The target is a bacterial DUF6916 domain-containing protein.

Target sequence: MVAKLHKQDFEPHLNEQFIVHSNEIGPVEMDLVKVSGQTTGKLESFSLLFCTAEGKAFRHNTCQVTHPAMGDFPLFLGPVDTGKTDGIYYEAVFNYIINNNKEG

Starting binder: MSKAEEILNKIVKEYPSYSAFARAIYDKLIEKGDEEKAEEALELMYEIAKENEKLGLSSFSIASSVANTMGIKFSEDDSPLRAFLQ

A model of the two together, with the target as the first chain:
């Protein structure tokens, strides 16, 4: 059983390195450069932005990700155009339905 | 008719641009016997579809959030994902 990942799980690891294991190009070292979130209607959403200096990009895919404190977990991410030239950026998004009658 | 199938039918009728992706999610999870997860995933997609007319989230953001939130694995070779992200 895979534990759910929340914004609060990633916030302490801003600017830390994650190893993203791409089936396409192998392991890629990425820095978590942004964690942002919003609530809209019944949805609580957050996104993760990663940046890598690797020269090759991989297409959107579910990859295993490794972080010393968070362990191993799957993450679907893909390249996103930020307009910046200092690396290749990847985004992962989460959306949870808010249950107003229960915190669980 | 299961609750997951009922939700799928609502998406197909009310939000047809999501129908291929929603059907693929349903089929993928039902084949694995994950009926409860299929219900949850389709419920999430229905809520996303409702809010997206206001927010304008990209097809990638929608697929990413369903995959990450529900723990569903996708590759670029999955036909449902390919159809949605084209």
């Amino acid at each position: 059983m895979v534990a759910k990942l929340h914004k609060q799980d990633f916030e302490p690891h801003l600017n830390e390195q994650f190893i993203v294991h791409s089936n396409e190009i192998g392991p890629v070292e990425m820095d978590l450069v942004k964690v942002s979130g919003q609530t809209t209607g019944k949805l609580e959403s957050f996104s993760l932005l990663f940046c890598t200096a690797e020269g090759k990009a991989f297409r959107h895919n579910t990859c295993q990700v490794t972080h010393p404190a968070m362990g191993d977990f799957p993450l679907f991410l893909g390249p996103v155009d930020t307009g910046k030239t200092d690396g290749i950026y990847y985004e992962a998004v989460f959306n949870y339905i808010i249950n107003n009658n229960k915190e669980g | 008719m299961s609750k997951a199938e009922e939700i799928l039918n609502k998406i197909v009728k009310e939000y047809p641009s999501y129908s291929a992706f929603a059907r693929a999610i349903y089929d993928k999870l039902i084949e694995k016997g994950d009926e409860e997860k299929a219900e949850e995933a389709l419920e999430l997609m229905y809520e996303i579809a409702k809010e997206n007319e206001k927010l304008g989230l990209s097809s990638f953001s929608i697929a990413s959030s369903v995959a990450n939130t529900m723990g569903i694995k996708f590759s670029e070779d999955d036909s449902p994902l390919r159809a949605f992200l084209q």

All structures and binding effects described here are predicted by computation, and none comes from a lab measurement.

## Round 1: E76D

E76D ranks about level with the starting binder, which remains the template (the best design so far). The binder's loop residue E76 forms a salt bridge with target R59 but also sits near the like-charged target E24. The shorter aspartate keeps neither interaction, so the loss and the relief may cancel.

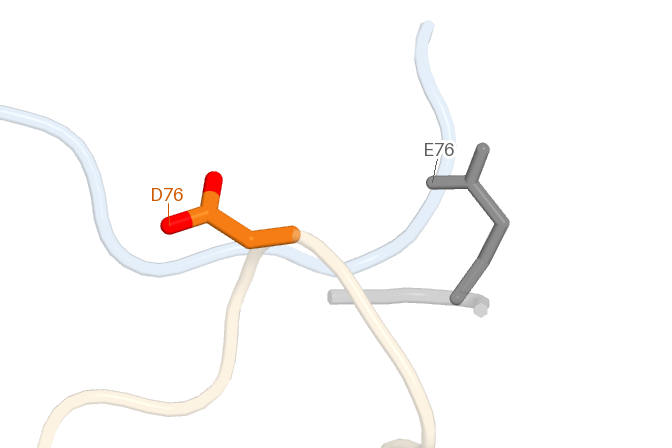
E76D with the old binder overlaid on the new pose, in the close-up colors of gray for old, orange for new and blue for target, though no target residue is near enough to appear. These views use one predicted model apiece and draw its polar contacts as dashes; the discussion ignores those that don't recur across predictions.

## Round 2: L44F, F74Y, E76K

This variant scores far below the template. Binder F44 covers target N95 and I97 as leucine did, but Y74 loses the loop's hydrogen bonds to target T62, and K76 puts a positive charge beside target R59. Binder S64 and S65 also lose hydrogen bonds to the target backbone. Repulsion and a loosened loop could both contribute.

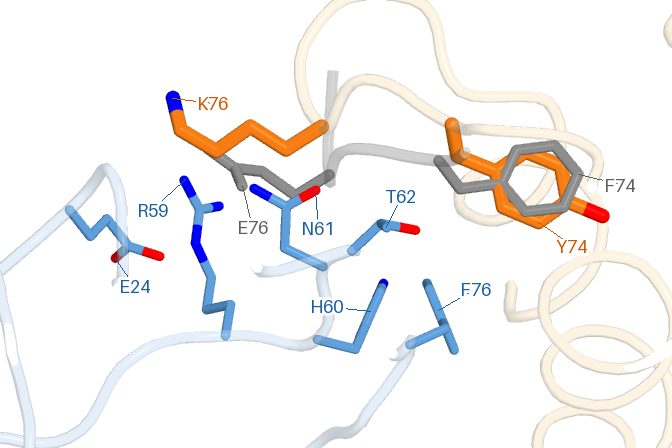
E76K and F74Y with target E24, R59, T62 and F76.

## Round 3: S64L, N68W, K73H

The trio ranks far worse, with no reliable binding pose. In the template, helix 4 residues S64 and N68 hydrogen-bond to the backbone of target F76 and V93, while loop residue K73 rests against target T62. Leucine and tryptophan probably cannot fit where those small polar groups do, though no mutation is tested alone.

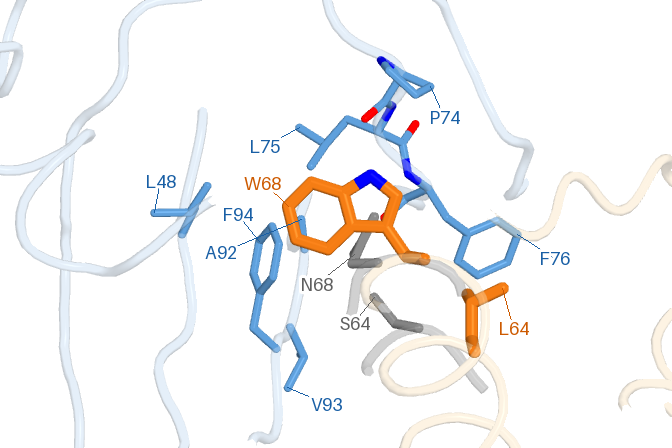
N68W and S64L overlaid on the template's pose, with target F76, V93 and F94.

## Round 4: E43V, E51H, S65Y

These mutations are computed to be strongly unfavorable, and the model cannot place the binder confidently. Helix 3 residues E43 and E51 originally touch target I97 and L43, respectively. Binder S65 lies against the target's V93 to N95 strand and hydrogen-bonds to N95, so crowding by tyrosine is one plausible cause.

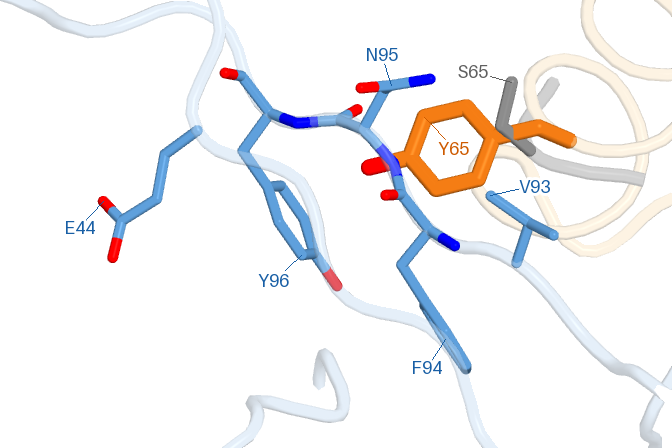
S65Y overlaid on the template's pose, with target V93, F94 and N95.

## Round 5: E47Y, A63M, T69Q

The result ranks far lower. Binder Y47 trades contact with target I97 for a hydrogen bond to the K42 backbone, M63 reaches target F76, and Q69 keeps threonine's bond to the target N95 backbone. Meanwhile, binder I48, E51 and S65 lose some packing. Three larger side chains may shift the helices, but the contacts do not clearly explain so large a drop.

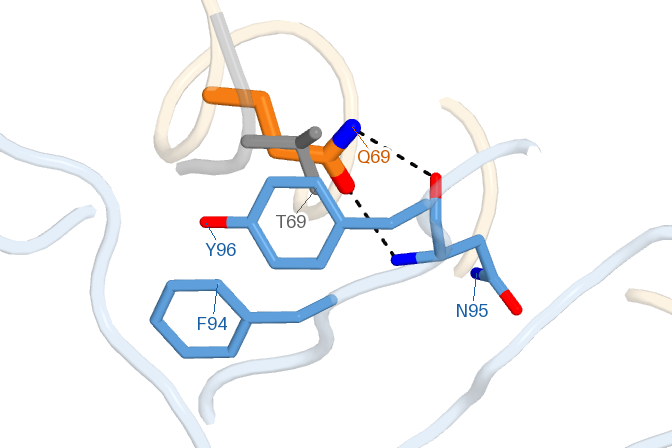
T69Q with target F94, N95 and Y96.

## Round 6: S61D, S65E, N68M

This set is predicted to weaken binding greatly and leaves the pose uncertain. Binder S61 only grazes target E91 and V93, so aspartate would bring like charges close. E65 forces a long, charged group against the target strand, and M68 cannot make asparagine's hydrogen bonds. Any of these could be responsible.

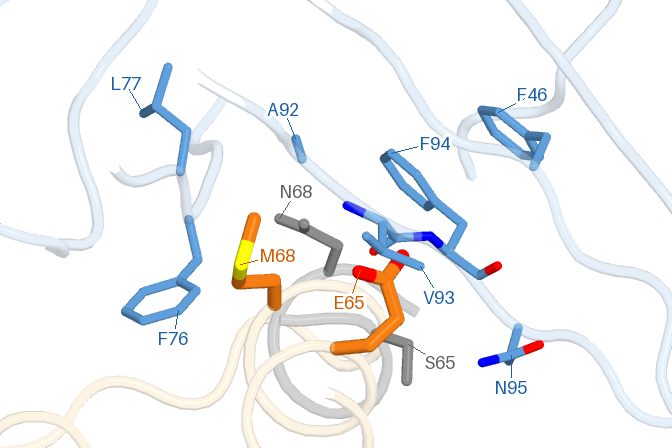
S65E and N68M overlaid on the template's pose, with target F76, V93 and N95.

## Round 7: N68I, T69M, F74L

The variant scores far below the template, and no dependable pose emerges. Binder N68 and T69 hydrogen-bond to the backbone of target F76, V93 and N95, and F74 lies against the target F76 ring. Hydrophobic replacements at 68 and 69 would likely bury backbone groups without giving them partners.

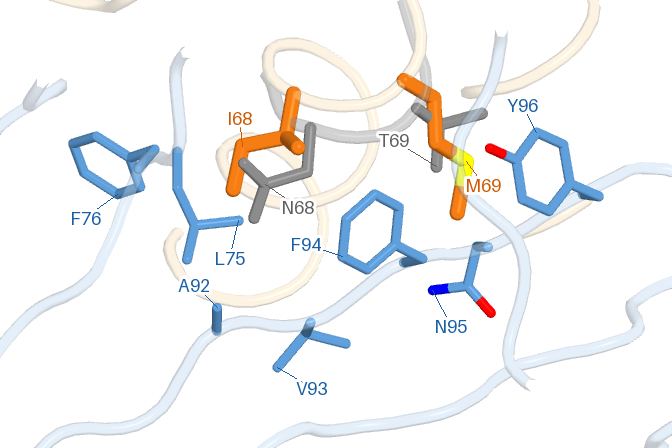
N68I and T69M overlaid on the template's pose, with target F76, V93, N95 and Y96.

## Round 8: L44I, E47Q, E51Q

Together, these helix 3 mutations rank worse. Binder I44 keeps target I97 but loses N95, Q47 adds contact with target K42, and Q51 leaves target L43 to hydrogen-bond with the G41 backbone. Binder E40 also gains a salt bridge to target K4. The new polar contacts may not repay the lost packing.

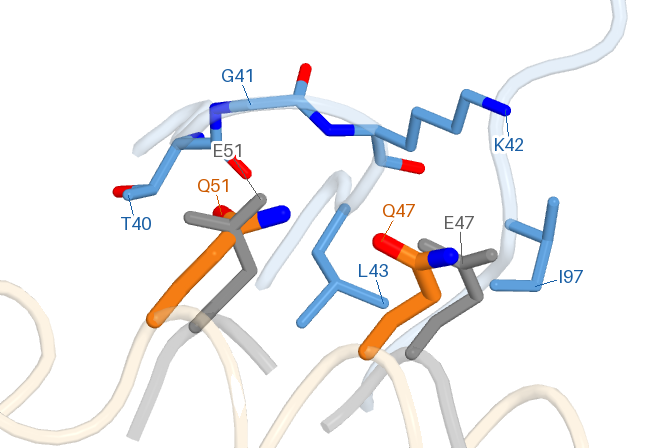
E47Q and E51Q with target G41, K42, L43 and I97.

## Round 9: E51L, A67L, L81R

This combination is computed to be very unfavorable. Binder L51 and L67 keep their predecessors' partners, target L43 and F76, while R81 in helix 5 loses F76. Binder L44 and L55 also lose packing, and S64 its bond to the target F76 backbone. Extra bulk at 67 may push helix 4 away, though that mutation is not isolated.

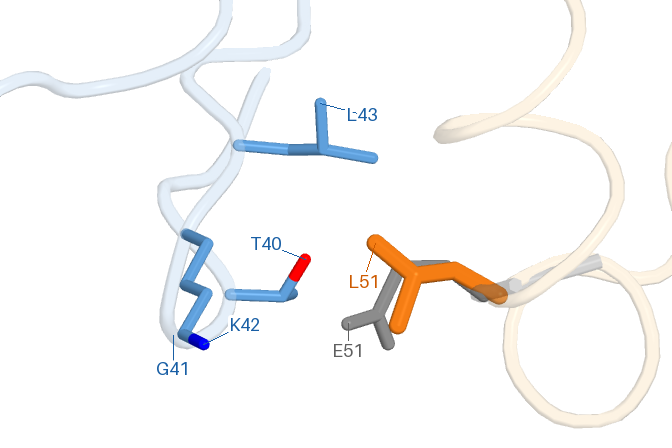
E51L with target T40, G41, K42 and L43.

## Round 10: L55K, F60H, E76S

The ranking is essentially unchanged, so the template stays. Binder K55 hydrogen-bonds to target T40, which leucine only touched. Binder H60 and the S76 backbone both bond to target H60, replacing a broad phenylalanine contact and the salt bridge to target R59. Binder S64 and S65 lose bonds to the target backbone, so gains and losses may balance.

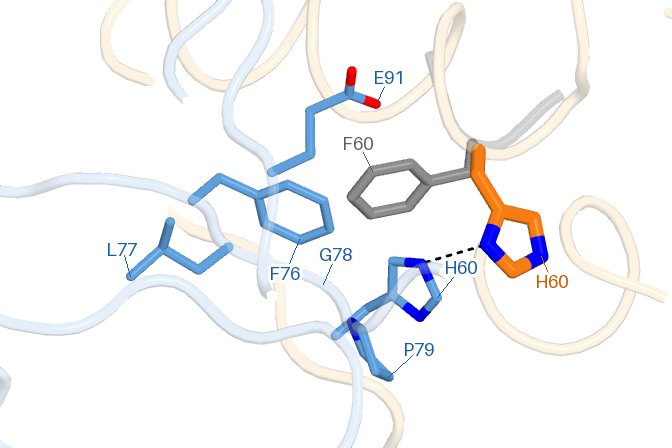
F60H with target H60, F76, G78 and E91.

## Round 11: L81I

L81I scores on a par with the template and is not kept. Isoleucine loses the steady contact that binder L81 makes with target F76, which suggests this contact contributes little.

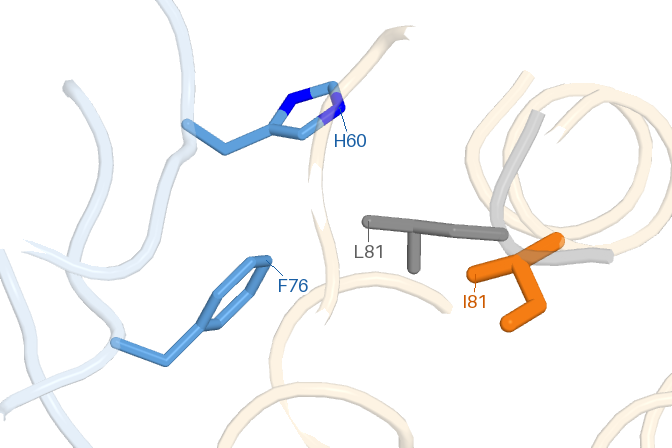
L81I with target H60 and F76.

## Round 12: E51Q

E51Q ranks about the same, leaving the template in place. Binder E51 leans on target L43, whereas glutamine only brushes target T40 through L43. The charge seems dispensable here, and round 8's decline more likely involves the other mutations or their combination.

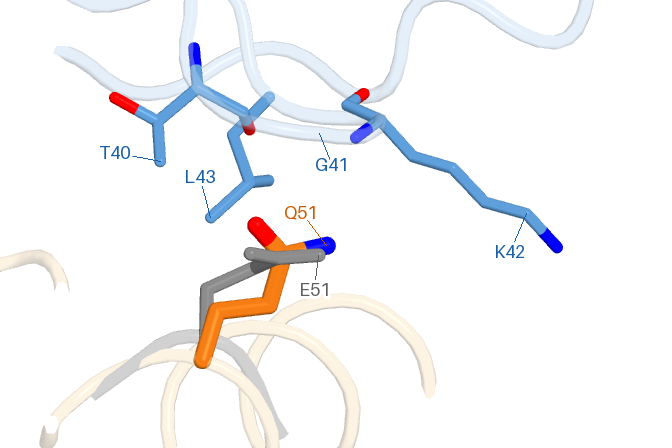
E51Q with target T40, G41, K42 and L43.

## Round 13: F60H

On its own, F60H ranks higher and becomes the template. Binder F60, in helix 4, touches target H60 and F76 through G78, while histidine keeps only target H60. The S64 bond to the target F76 backbone and the binder E76 salt bridge also disappear, so the contacts do not explain the gain. A smaller polar ring may suit the neighborhood of target H60 and E91, with the other mutations masking this in round 10.

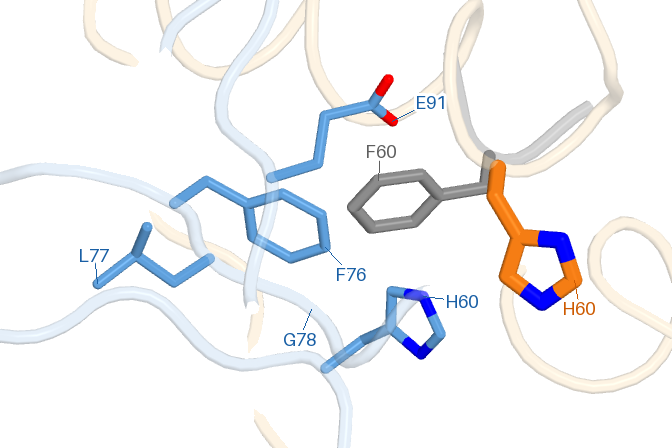
F60H with target H60, F76, L77, G78 and E91.

## Round 14: E47V, S59N, S61A

These mutations are predicted to strengthen binding, and all three join the template. Binder V47 touches target L43 and I97 as glutamate did, N59 makes no steady contact, and A61 gives up serine's hydrogen bond to target E91. Binder I48 and E51 gain packing against target L43 and K42, respectively. Valine plausibly suits the hydrophobic patch, but the credit cannot be divided.

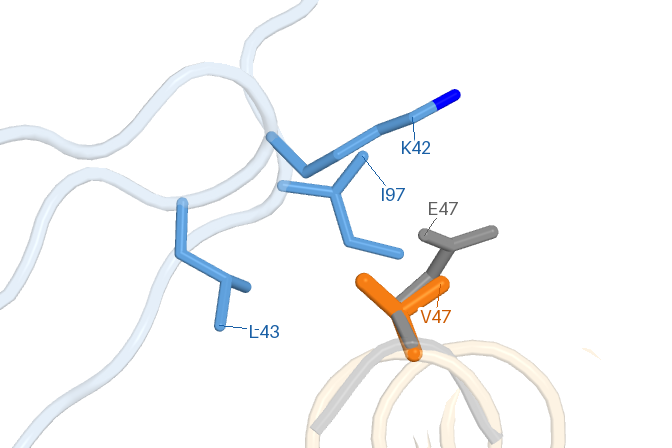
E47V with target K42, L43 and I97.

## Round 15: L81W

L81W scores below the template. Tryptophan loses leucine's contact with target F76, and binder E76 loses its hydrogen bonds to the target H60 backbone. Since isoleucine lost F76 at no clear cost, the likelier problem is a bulky ring disturbing the nearby binder loop.

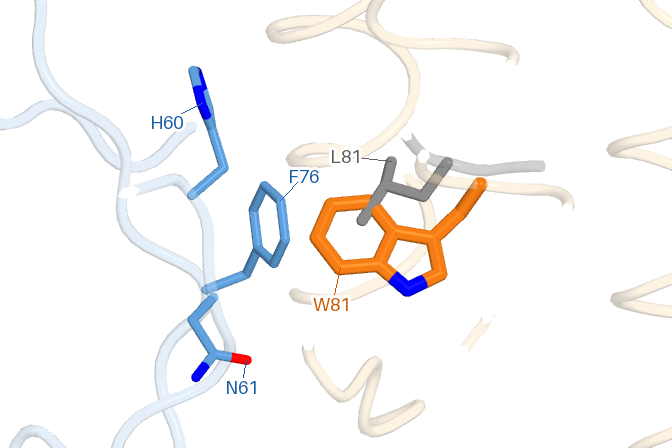
L81W with target H60, N61 and F76.

## Round 16: S64A

S64A is computed to be unfavorable. Alanine still touches target F76 and V93 but cannot hydrogen-bond to the V93 backbone. Extra packing by binder L55 and S65 does not make up the difference, which suggests the serine hydroxyl matters.

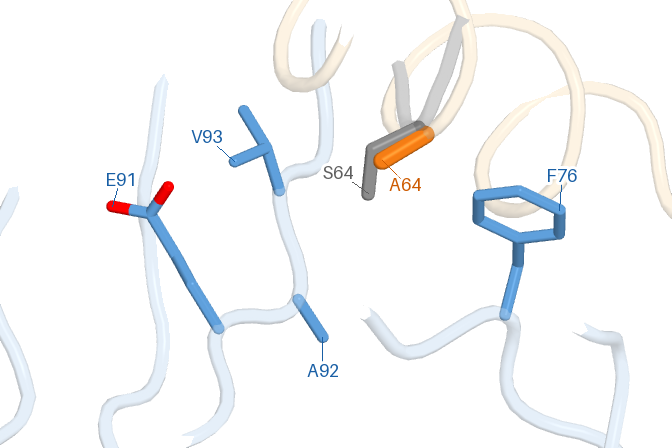
S64A with target F76, E91, A92 and V93.

## Round 17: V12A, E36K, L57I

This variant ranks better and is carried forward as the template. Binder positions 12 (helix 1) and 36 (helix 3) have no steady target contact before or after, and loop position 57 loses a faint one with target N95. The effect is presumably indirect. Binder E51 gains a hydrogen bond to the target K42 backbone, the E76 backbone bonds to target N61, and R82 settles against target R59, although L55 leaves target T40.

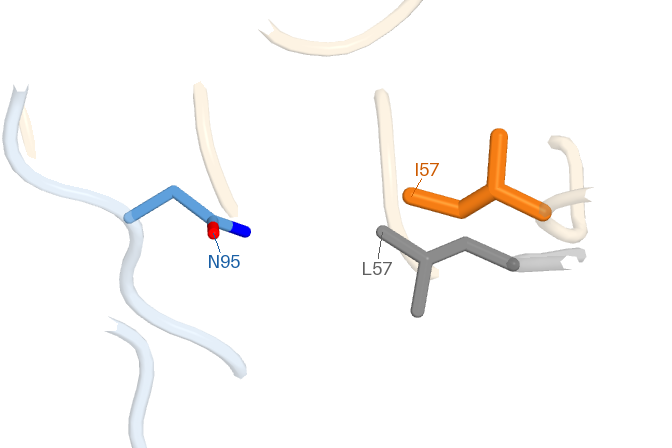
L57I with target N95.

## Round 18: T69L

T69L is predicted to weaken binding sharply. Binder T69 hydrogen-bonds to the target N95 backbone and touches N95 and Y96, while leucine keeps only Y96. Binder E51 and E76 also lose the bonds gained in round 17. The hydroxyl probably helps seat helix 4. Size may matter too, since Q69 kept the bond in round 5's much lower-ranked variant.

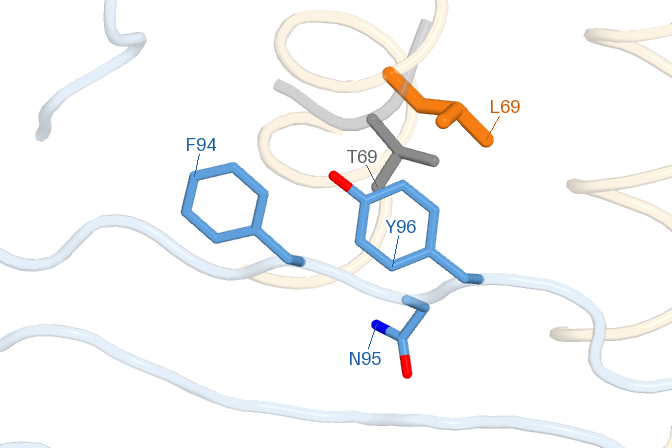
T69L with target F94, N95 and Y96.

## Round 19: E51A, H60N, E76Q

The three together rank lower. Binder A51 loses the bond to the target K42 backbone and most of its packing. Binder N60 loses the hydrogen bonds that histidine makes in this template to target H60 and E91. Q76 shifts its hydrogen bonding from target R59 and N61 to target H60. Shorter side chains at 51 and 60 may simply fail to reach.

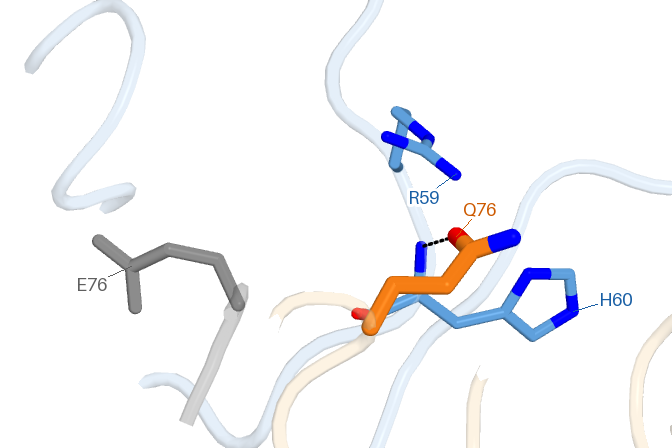
E76Q with the old binder overlaid on the new pose, beside target R59 and H60.

## The final design

The best design is the round 17 template, carrying V12A, E36K, E47V, L57I, S59N, F60H and S61A. It ranks far above the start, and its interface is predicted with confidence.

Final binder: MSKAEEILNKIAKEYPSYSAFARAIYDKLIEKGDEKKAEEALELMYVIAKENEKLGISNHAIASSVANTMGIKFSEDDSPLRAFLQ

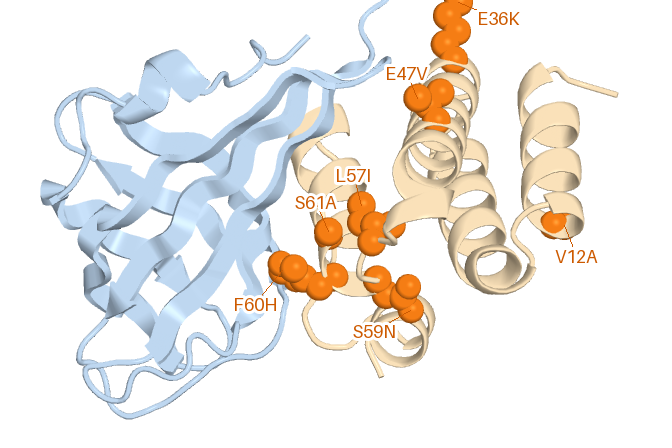
The final complex, with the target pale blue, the binder pale orange and the mutated side chains as orange spheres.

## What this target wants

The predictions favor small polar side chains on helix 4, facing target F76 and the V93 to Y96 strand. Binder S64, N68 and T69 bond to the target backbone there, and S65 bonds to N95. Single mutations support the hydroxyls at 64 and 69, while the evidence for S65, N68 and a small A67 comes from combinations. At binder position 60, histidine is preferred over phenylalanine and, in the final model, bonds to target H60 and E91.

On helix 3, the favored design sets hydrophobic L44, V47 and I48 against target L43, N95 and I97, with E51 reaching the K42 backbone. On the other flank, binder F74 lies against target F76 and pairs its backbone with target T62. Binder position 76 tolerates aspartate, and 81 tolerates isoleucine.

The predictions argue against bulky or hydrophobic replacements for the helix 4 hydrogen bonders, tryptophan at 81 and, less certainly, lysine at 76. Several lower-ranked variants add contacts, so preserving the close, hydrogen-bonded fit of helix 4 appears to matter more than touching more of the target.